The starting design is a nanobody modelled against a phage major tail protein of the TP901-1 family, from Bacillota.

Target sequence: MSVIQGKRIVYLYRLLDEAKTNDATAIAFTTENSTSISSDSDTVSTKSGSIRVPKDPETEIKATAIFSSENDEIAKKIKSAVMNGEMLEIWEANLDAPGDDTNEGKFAATYYHGYGTSYELTSNSEDHAEVALEFAIDGKGVDGYATISDEQQAIADLVFKDTKKDTSGE

Starting nanobody: EVQLVESGGGLVQAGGSLRLSCAASGSTFNILDMGWYRQAPGKQRVVVASILLGGGTYYSNSVKGRFTISRDNAKNTVYLQMNSLKPEDTAVYYCWLLEDFDADYWGQGTQVTVSS

Structure prediction before any mutation:
């Protein structure tokens, strides 16, 4: 079976303040990630007619995860960053885009500076708690190649499976 | 083998200015991010400013409007122009760079002392 799973995109996060002490980490049990890039333009009137002047693009990153002890630490750091305006480093890496030659063993990636703009924890008595995070990217990202450690990949690969057993049909 | 050499630290009166430089050698890869951190006595090392390869800058709130970061990519050198210095800016200033997305390098630090 030849199934194209789409791009294998992994997001890693680190507080910029913690670059001395920490490596970047994924958010375990992520159910959705997105990167949205949008641009706009101004229209300027001149004697010869209207022209359009492009604006800088705005980039937004979002992440949704099942809240758990496995992601509690990074989620708490991001919550604090939202509250205090702290800068994050965010890596967006494509595990389906391995490097060649000088970049062998690495993956194509984009590096961002961003700050958290939203932290939303949703909880109800019959579902798992969910955390939704939003980041505003400062400026443009920088493209390159990244080494993604086995530990970083393992965390990013964690998929929450609902282990609640349905006992009604027994 | 990346080596970082800071210079430009010293003693200065409050309200004065200093310019820090940090030259990176031994790098053959893109330096994606460069910056300055500082550590005051008894405190943790914290970011002061950073500058991306594409020119985007970040400043901590305590230095915005007073400090300016810049980089010379041809020389692999990052600069911190520090104006309107205050005694609370007294710290060891460390150069930092991110090479190849996964390699952090740190300088040995340069002392900045601001007297009142």
């Amino acid at each position: 079976m030849s199934v194209i799973q789409g791009k294998r995109i992994v997001y890693l996060y680190r507080l910029l303040d913690e670059a001395k002490t920490n490596d970047a980490t994924a958010i375990a049990f992520t159910t959705e990630n997105s990167t949205s890039i949008s641009s706009d333009s101004d229209t300027v009137s001149t004697k010869s007619g209207s022209i359009r002047v492009p604006k800088d693009p705005e980039t937004e990153i979002k992440a949704t995860a099942i809240f758990s002890s496995e992601n509690d630490e990074i989620a708490k750091k991001i919550k604090s960053a939202v509250m205090n305006g702290e800068m994050l480093e965010i890596w967006e890496a494509n595990l389906d885009a391995p490097g060649d030659d000088t970049n062998e063993g690495k993956f194509a990636a984009t590096y961002y500076h961003g700050y958290g703009t939203s932290y939303e924890l949703t909880s109800n008595s019959e579902d798992h708690a969910e955390v939704a995070l939003e980041f505003a990217i400062d400026g443009k990202g920088v493209d390159g190649y990244a080494t993604i450690s086995d530990e970083q990949q393992a965390i990013a690969d964690l998929v929450f499976k609902d282990t609640k057993k349905d006992t009604s049909g027994e | 083998e990346v080596q970082l050499v800071e210079s430009g630290g010293g003693l200065v009166q409050a309200g004065g200015s200093l310019r820090l430089s940090c030259a990176a050698s031994g790098s053959t890869f893109n330096i994606l991010d460069m910056g300055w951190y500082r550590q005051a006595p008894g405190k943790q090392r914290v970011v002061v400013a950073s500058i991306l390869l594409g020119g985007g800058t970040y400043y901590s709130n305590s230095v915005k409007g007073r400090f300016t970061i810049s980089r010379d990519n041809a020389k692999n050198t990052v600069y911190l122009q520090m104006n309107s210095l205050k005694p609370e800016d007294t710290a060891v200033y460390y150069c930092w760079l991110l090479e190849d997305f996964d390699a952090d390098y740190w300088g040995q630090g340069t002392q900045v002392t601001v007297s009142s």

Residues are numbered sequentially along each chain, not by an antibody scheme. Every structure and effect described here is a prediction, with no binding measurements behind it.

The binder's three CDR loops lie across target strands bearing Trp91, Tyr111, His113 and Val142, with CDR3 reaching the loop at Thr147. Its framework meets the target's Leu16, Asp17, Ala19 and Lys20. Each variant makes one mutation in the incumbent, the best binder so far.

## Variant 1: Y58W

The binder's Tyr58, in CDR2, rests against the target's Leu16 and Met87. With tryptophan, predicted binding is about the same, and tyrosine stays. The larger ring keeps both contacts and adds packing and a hydrogen bond to the target's Tyr115, for no evident benefit.

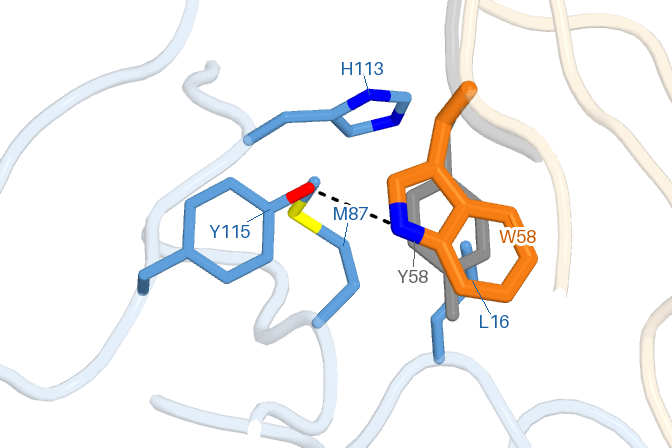
Y58W, with the old side chain gray, the new one orange, and target residues Leu16, Met87, His113 and Tyr115 blue. In every panel, a dashed line is a polar contact in that particular model; the text follows the consensus of the predictions, so the two can differ.

## Variant 2: D33F

Asp33 in CDR1 hydrogen-bonds to the target's Tyr111 and His113, close to the like-charged Glu89. Phenylalanine makes the modelled interaction much weaker, and no reliable pose emerges. Losing the hydrogen bonds and adding bulk probably outweigh any relief from repulsion.

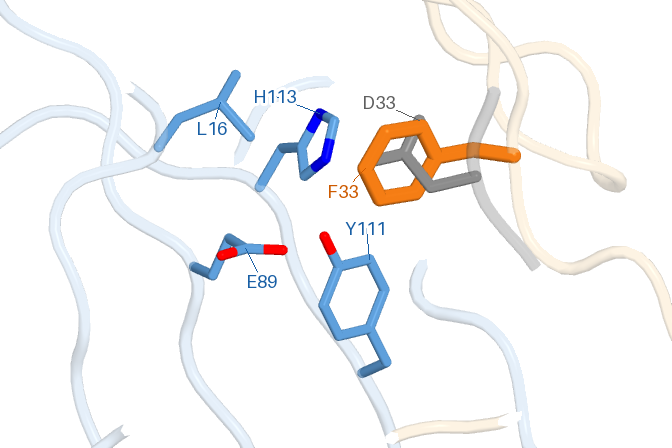
D33F beside the target's Glu89, Tyr111 and His113.

## Variant 3: L53P

Leu53 in CDR2 leans on the target's Val142. Predicted binding is stronger with proline, and this variant becomes the incumbent. Pro53 touches the same valine, so contacts do not explain the gain; its ring may steady the loop.

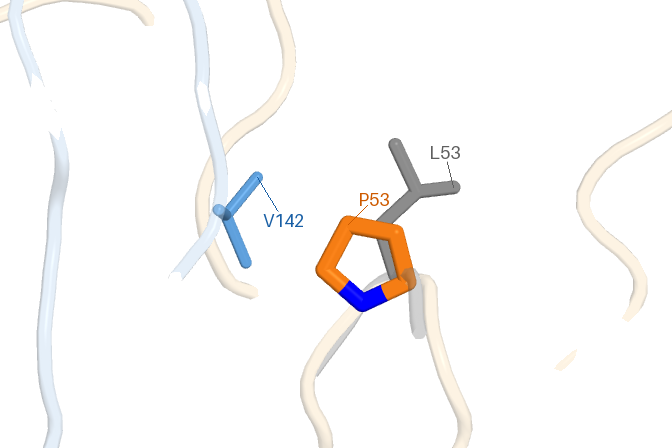
L53P beside the target's Val142.

## Variant 4: D33R

Arginine replaces the binder's Asp33, the hydrogen-bond partner of the target's Tyr111 and His113, reversing the charge near Glu89. The modelled interaction gets much weaker. The binder cannot be placed with confidence, suggesting that a complementary charge cannot replace aspartate's fit.

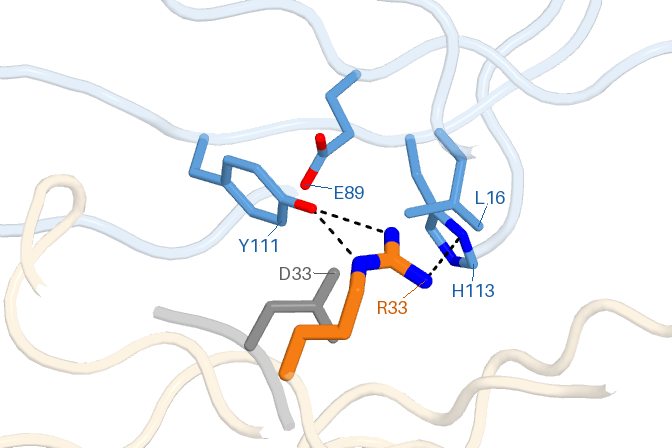
D33R with target residues Glu89, Tyr111 and His113.

## Variant 5: D33E

Glutamate lengthens the binder's Asp33 by one carbon, keeping the acidic group that meets the target's Tyr111 and His113. Predicted binding is far weaker, with no dependable pose. Together, the three substitutions suggest that aspartate's short reach and hydrogen-bond geometry matter more than charge alone.

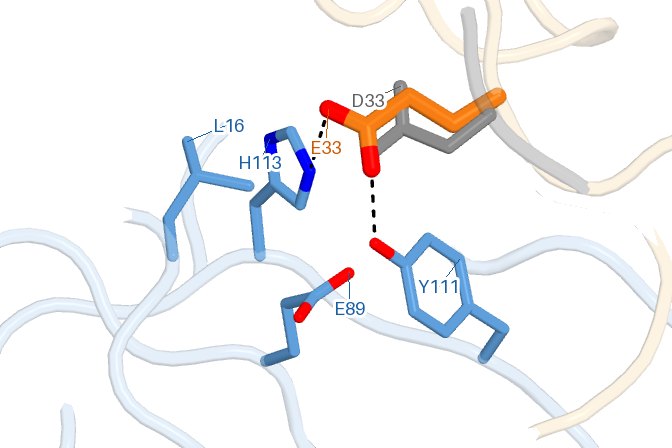
D33E near the target's Glu89, Tyr111 and His113.

## Variant 6: L52V

Leu52 in CDR2 nestles among the target's Tyr111, His113 and Val142. Valine weakens the modelled interaction. It retains only the Val142 contact, apparently being too short to reach the two rings.

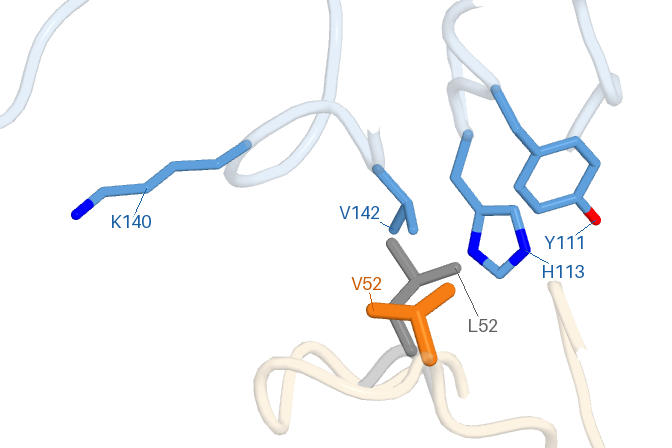
L52V among the target's Tyr111, His113 and Val142.

## Variant 7: L52W

Tryptophan now takes the place of the binder's Leu52 against the target's Tyr111, His113 and Val142. Predicted binding is weaker, so leucine remains. The indole adds contacts with the target's Tyr112 and Lys140 and a hydrogen bond to His113, while the binder's Gly54 gains a backbone hydrogen bond. However, the binder's Asp33, Pro53 and Phe101 each lose packing, so the bulk probably unsettles the wider interface.

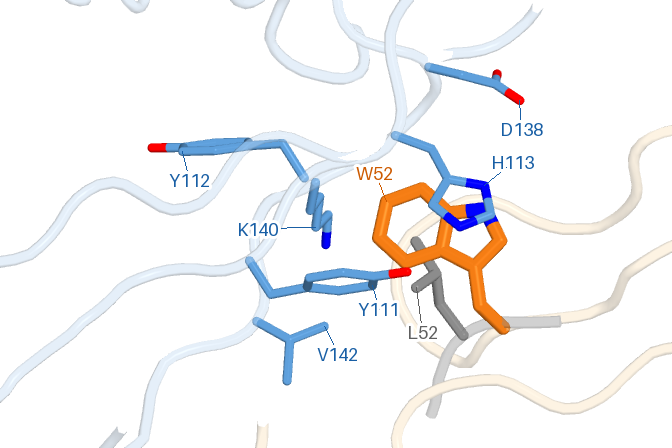
L52W with target residues Tyr111, Tyr112, His113, Lys140 and Val142.

## Variant 8: S50L

Ser50 in CDR2 only grazes the target's Leu16 and His113. With leucine, the modelled interaction gets much weaker and no convincing pose is found. The space here is probably too tight for so large a side chain.

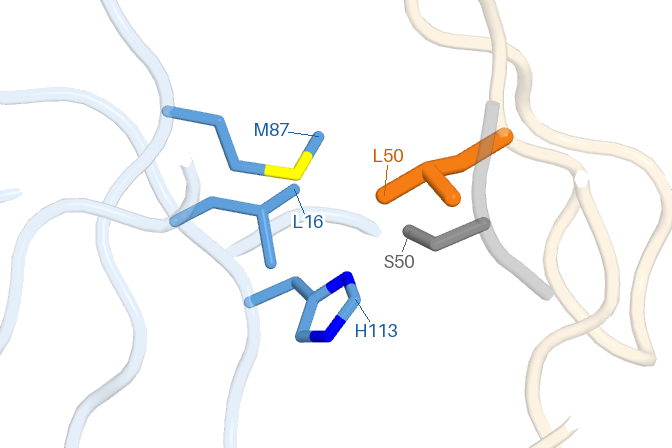
S50L near the target's Leu16, Met87 and His113.

## Variant 9: L98V

Leu98 in CDR3 lies against the target's Tyr111. Shortening it to valine leaves predicted binding far weaker. Val98 loses the tyrosine and merely brushes the target's Arg14 and Glu89, although the binder's Asp33 gains packing against His113 on the target. The position seems to need a longer hydrophobic reach.

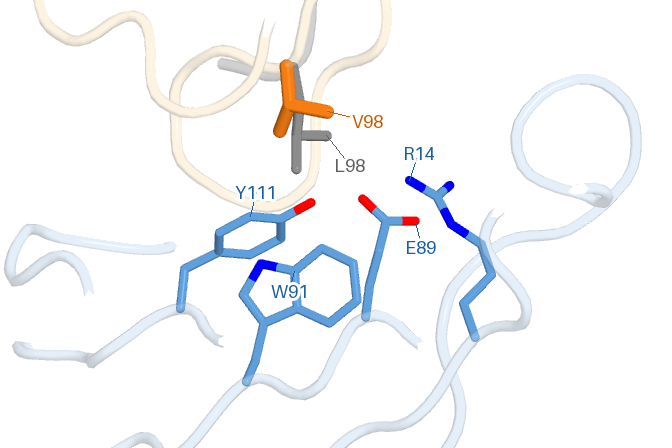
L98V with the target's Arg14, Glu89, Trp91 and Tyr111.

## Variant 10: D102S

Asp102 in CDR3 contacts the target's Thr147. Serine leaves the modelled interaction essentially unchanged, and the incumbent stands. Ser102 hardly reaches the threonine, suggesting that aspartate's charge and packing contribute little.

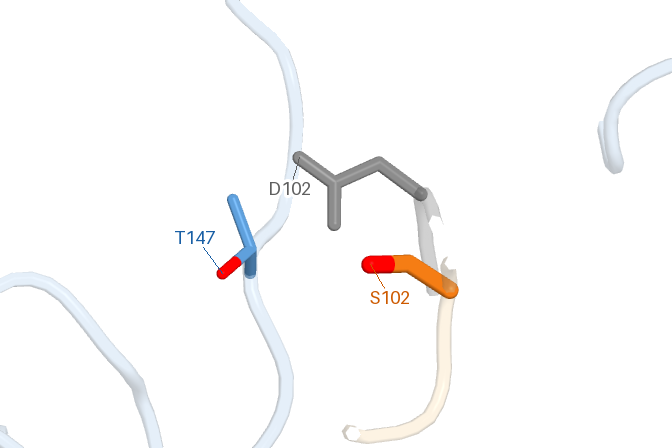
D102S beside the target's Thr147.

## Variant 11: L32S

In the incumbent, Leu32 of CDR1 sits against the target's Tyr111. Predicted binding is much weaker with serine. The small polar side chain only skims the target's Tyr111 and Val142, probably leaving hydrophobic surface uncovered.

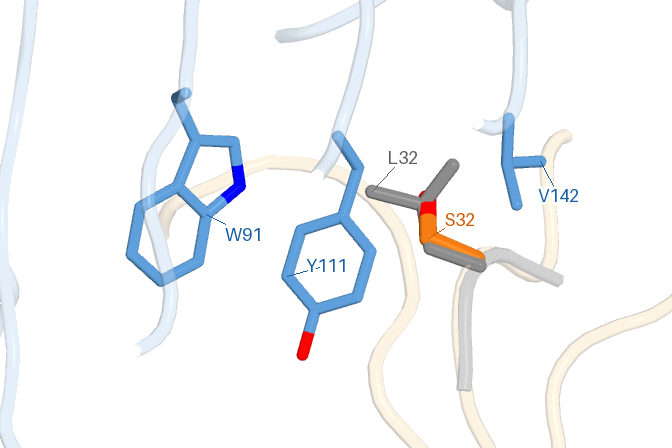
L32S near target residues Trp91, Tyr111 and Val142.

## Variant 12: F101P

Phe101 in CDR3 touches the target's Trp91, Ala109 and Ala146. The modelled interaction gets stronger with proline, which joins L53P in the incumbent. Pro101 keeps Trp91 and Ala146 and trades Ala109 for the target's Leu12.

Elsewhere, the binder's Leu32 now reaches Trp91, and its Asp100 meets Ala146 and hydrogen-bonds to the target's Thr147. Its Tyr58 and Asp102 lose packing against the target's Tyr115 and Thr147, respectively. Proline may help by reshaping CDR3 so that its neighbours sit better.

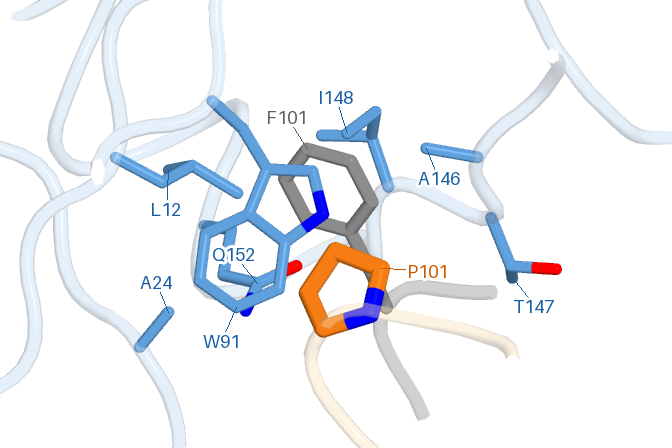
F101P with the target's Leu12, Trp91, Ala146 and Thr147.

## Variant 13: L98M

The binder's Leu98 now touches both Trp91 and Tyr111 of the target. Methionine makes little difference to predicted binding and is not carried forward. It reaches both rings, though the binder's Leu32 loses contact with Trp91. Unlike valine, it appears long enough for this site.

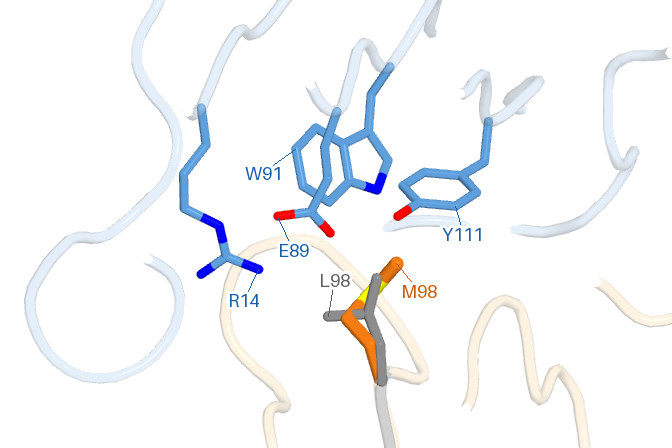
L98M beside the target's Trp91 and Tyr111.

## Variant 14: Y58W

Tryptophan again replaces the binder's Tyr58, which touches the target's Leu16 and Met87, now in an incumbent carrying both new prolines. Predicted binding is far weaker, with no trustworthy pose. Since the same mutation is neutral in the starting design, the prolines may leave the binder less able to accommodate a larger ring.

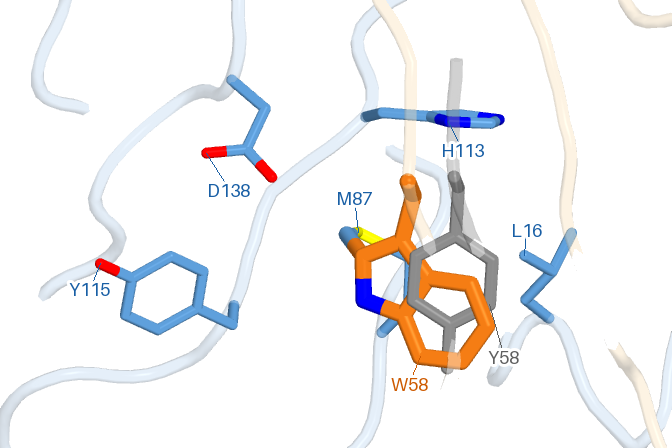
Y58W with target residues Leu16, Met87, His113 and Tyr115.

## Variant 15: D102N

The binder's Asp102 is now only in glancing contact with the target's Thr147. Asparagine strengthens the modelled interaction and enters the incumbent. It hydrogen-bonds to the backbone and side chain of Thr147 and to the target's Gln152. The likely advantage is an amide that donates hydrogen bonds, unlike aspartate, and reaches farther than serine.

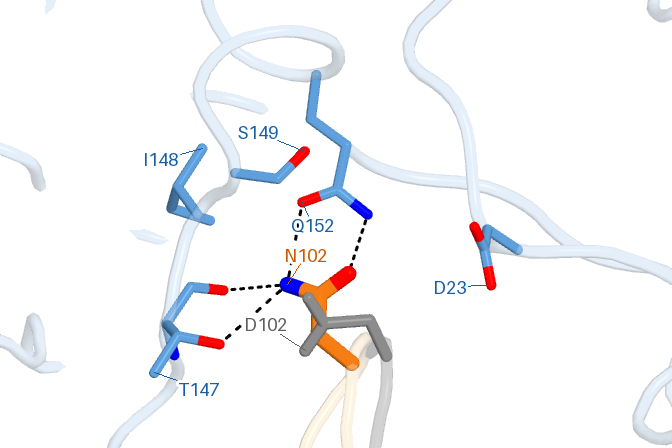
D102N near the target's Thr147 and Gln152.

## Variant 16: L32E

The binder's Leu32 covers part of the target's Trp91 and Tyr111. Glutamate makes predicted binding much weaker, and the pose becomes uncertain. Burying a charge against these rings is probably costly, which fits the hydrophobic preference suggested by serine.

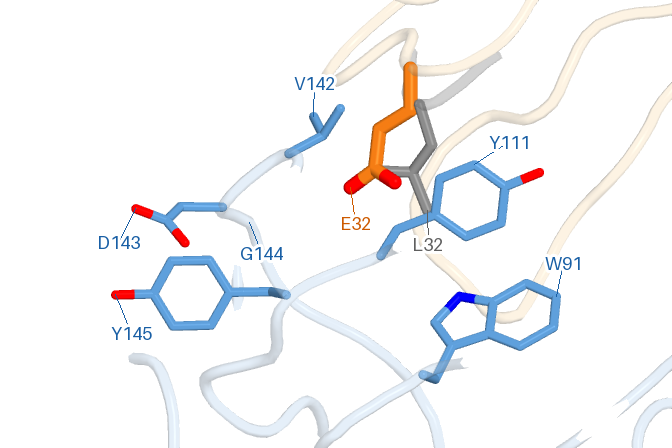
L32E, laid onto the earlier design's pose, with the target's Trp91, Tyr111 and Val142.

## Variant 17: S50T

Threonine adds a methyl group to the binder's Ser50, which lightly touches the target's Leu16 and His113. The modelled interaction holds about level, so serine stays. Thr50 settles against Leu16; there seems to be room for a methyl group, though not for leucine's bulk.

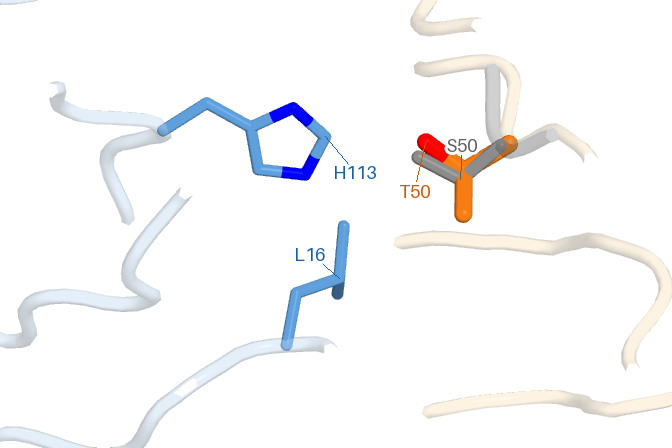
S50T beside the target's Leu16 and His113.

## What the predictions favor

The best design carries L53P, F101P and D102N. Its predicted binding is much stronger than the starting design's, and its interface is modelled with confidence.

Final nanobody: EVQLVESGGGLVQAGGSLRLSCAASGSTFNILDMGWYRQAPGKQRVVVASILPGGGTYYSNSVKGRFTISRDNAKNTVYLQMNSLKPEDTAVYYCWLLEDPNADYWGQGTQVTVSS

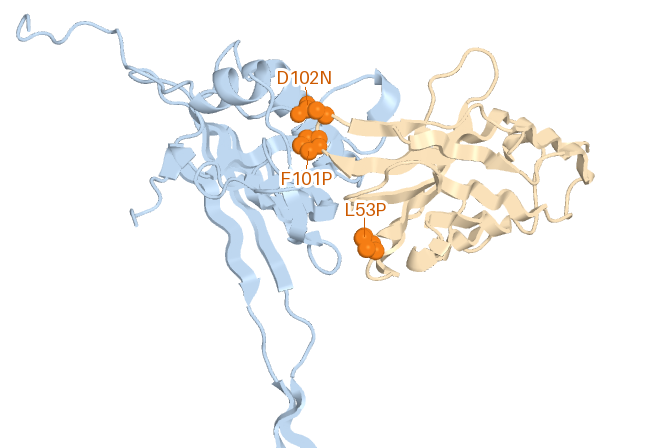
The final complex, with the target pale blue, the binder pale orange and the side chains that differ from the start as orange spheres.

On the target strands bearing Trp91, Tyr111, His113 and Val142, the predictions favor aspartate at binder position 33 amid medium-sized hydrophobic side chains: leucine at 32 and 52, and leucine or methionine at 98. They also favor proline at binder positions 53 and 101, and asparagine at 102 to hydrogen-bond with the target's Thr147 and Gln152. Near the target's Leu16, a small residue suits binder position 50, and tyrosine is the safer choice at 58. The framework contacts and the salt bridge from the binder's Asp104 to the target's Arg14 persist, but no variant tests them.

In the binder, the predictions argue against replacing Asp33, even with glutamate, putting a polar or charged residue at 32, shortening 52 or 98, and adding much bulk at 50 or 52. Tryptophan at 58 is also disfavored once both prolines are present.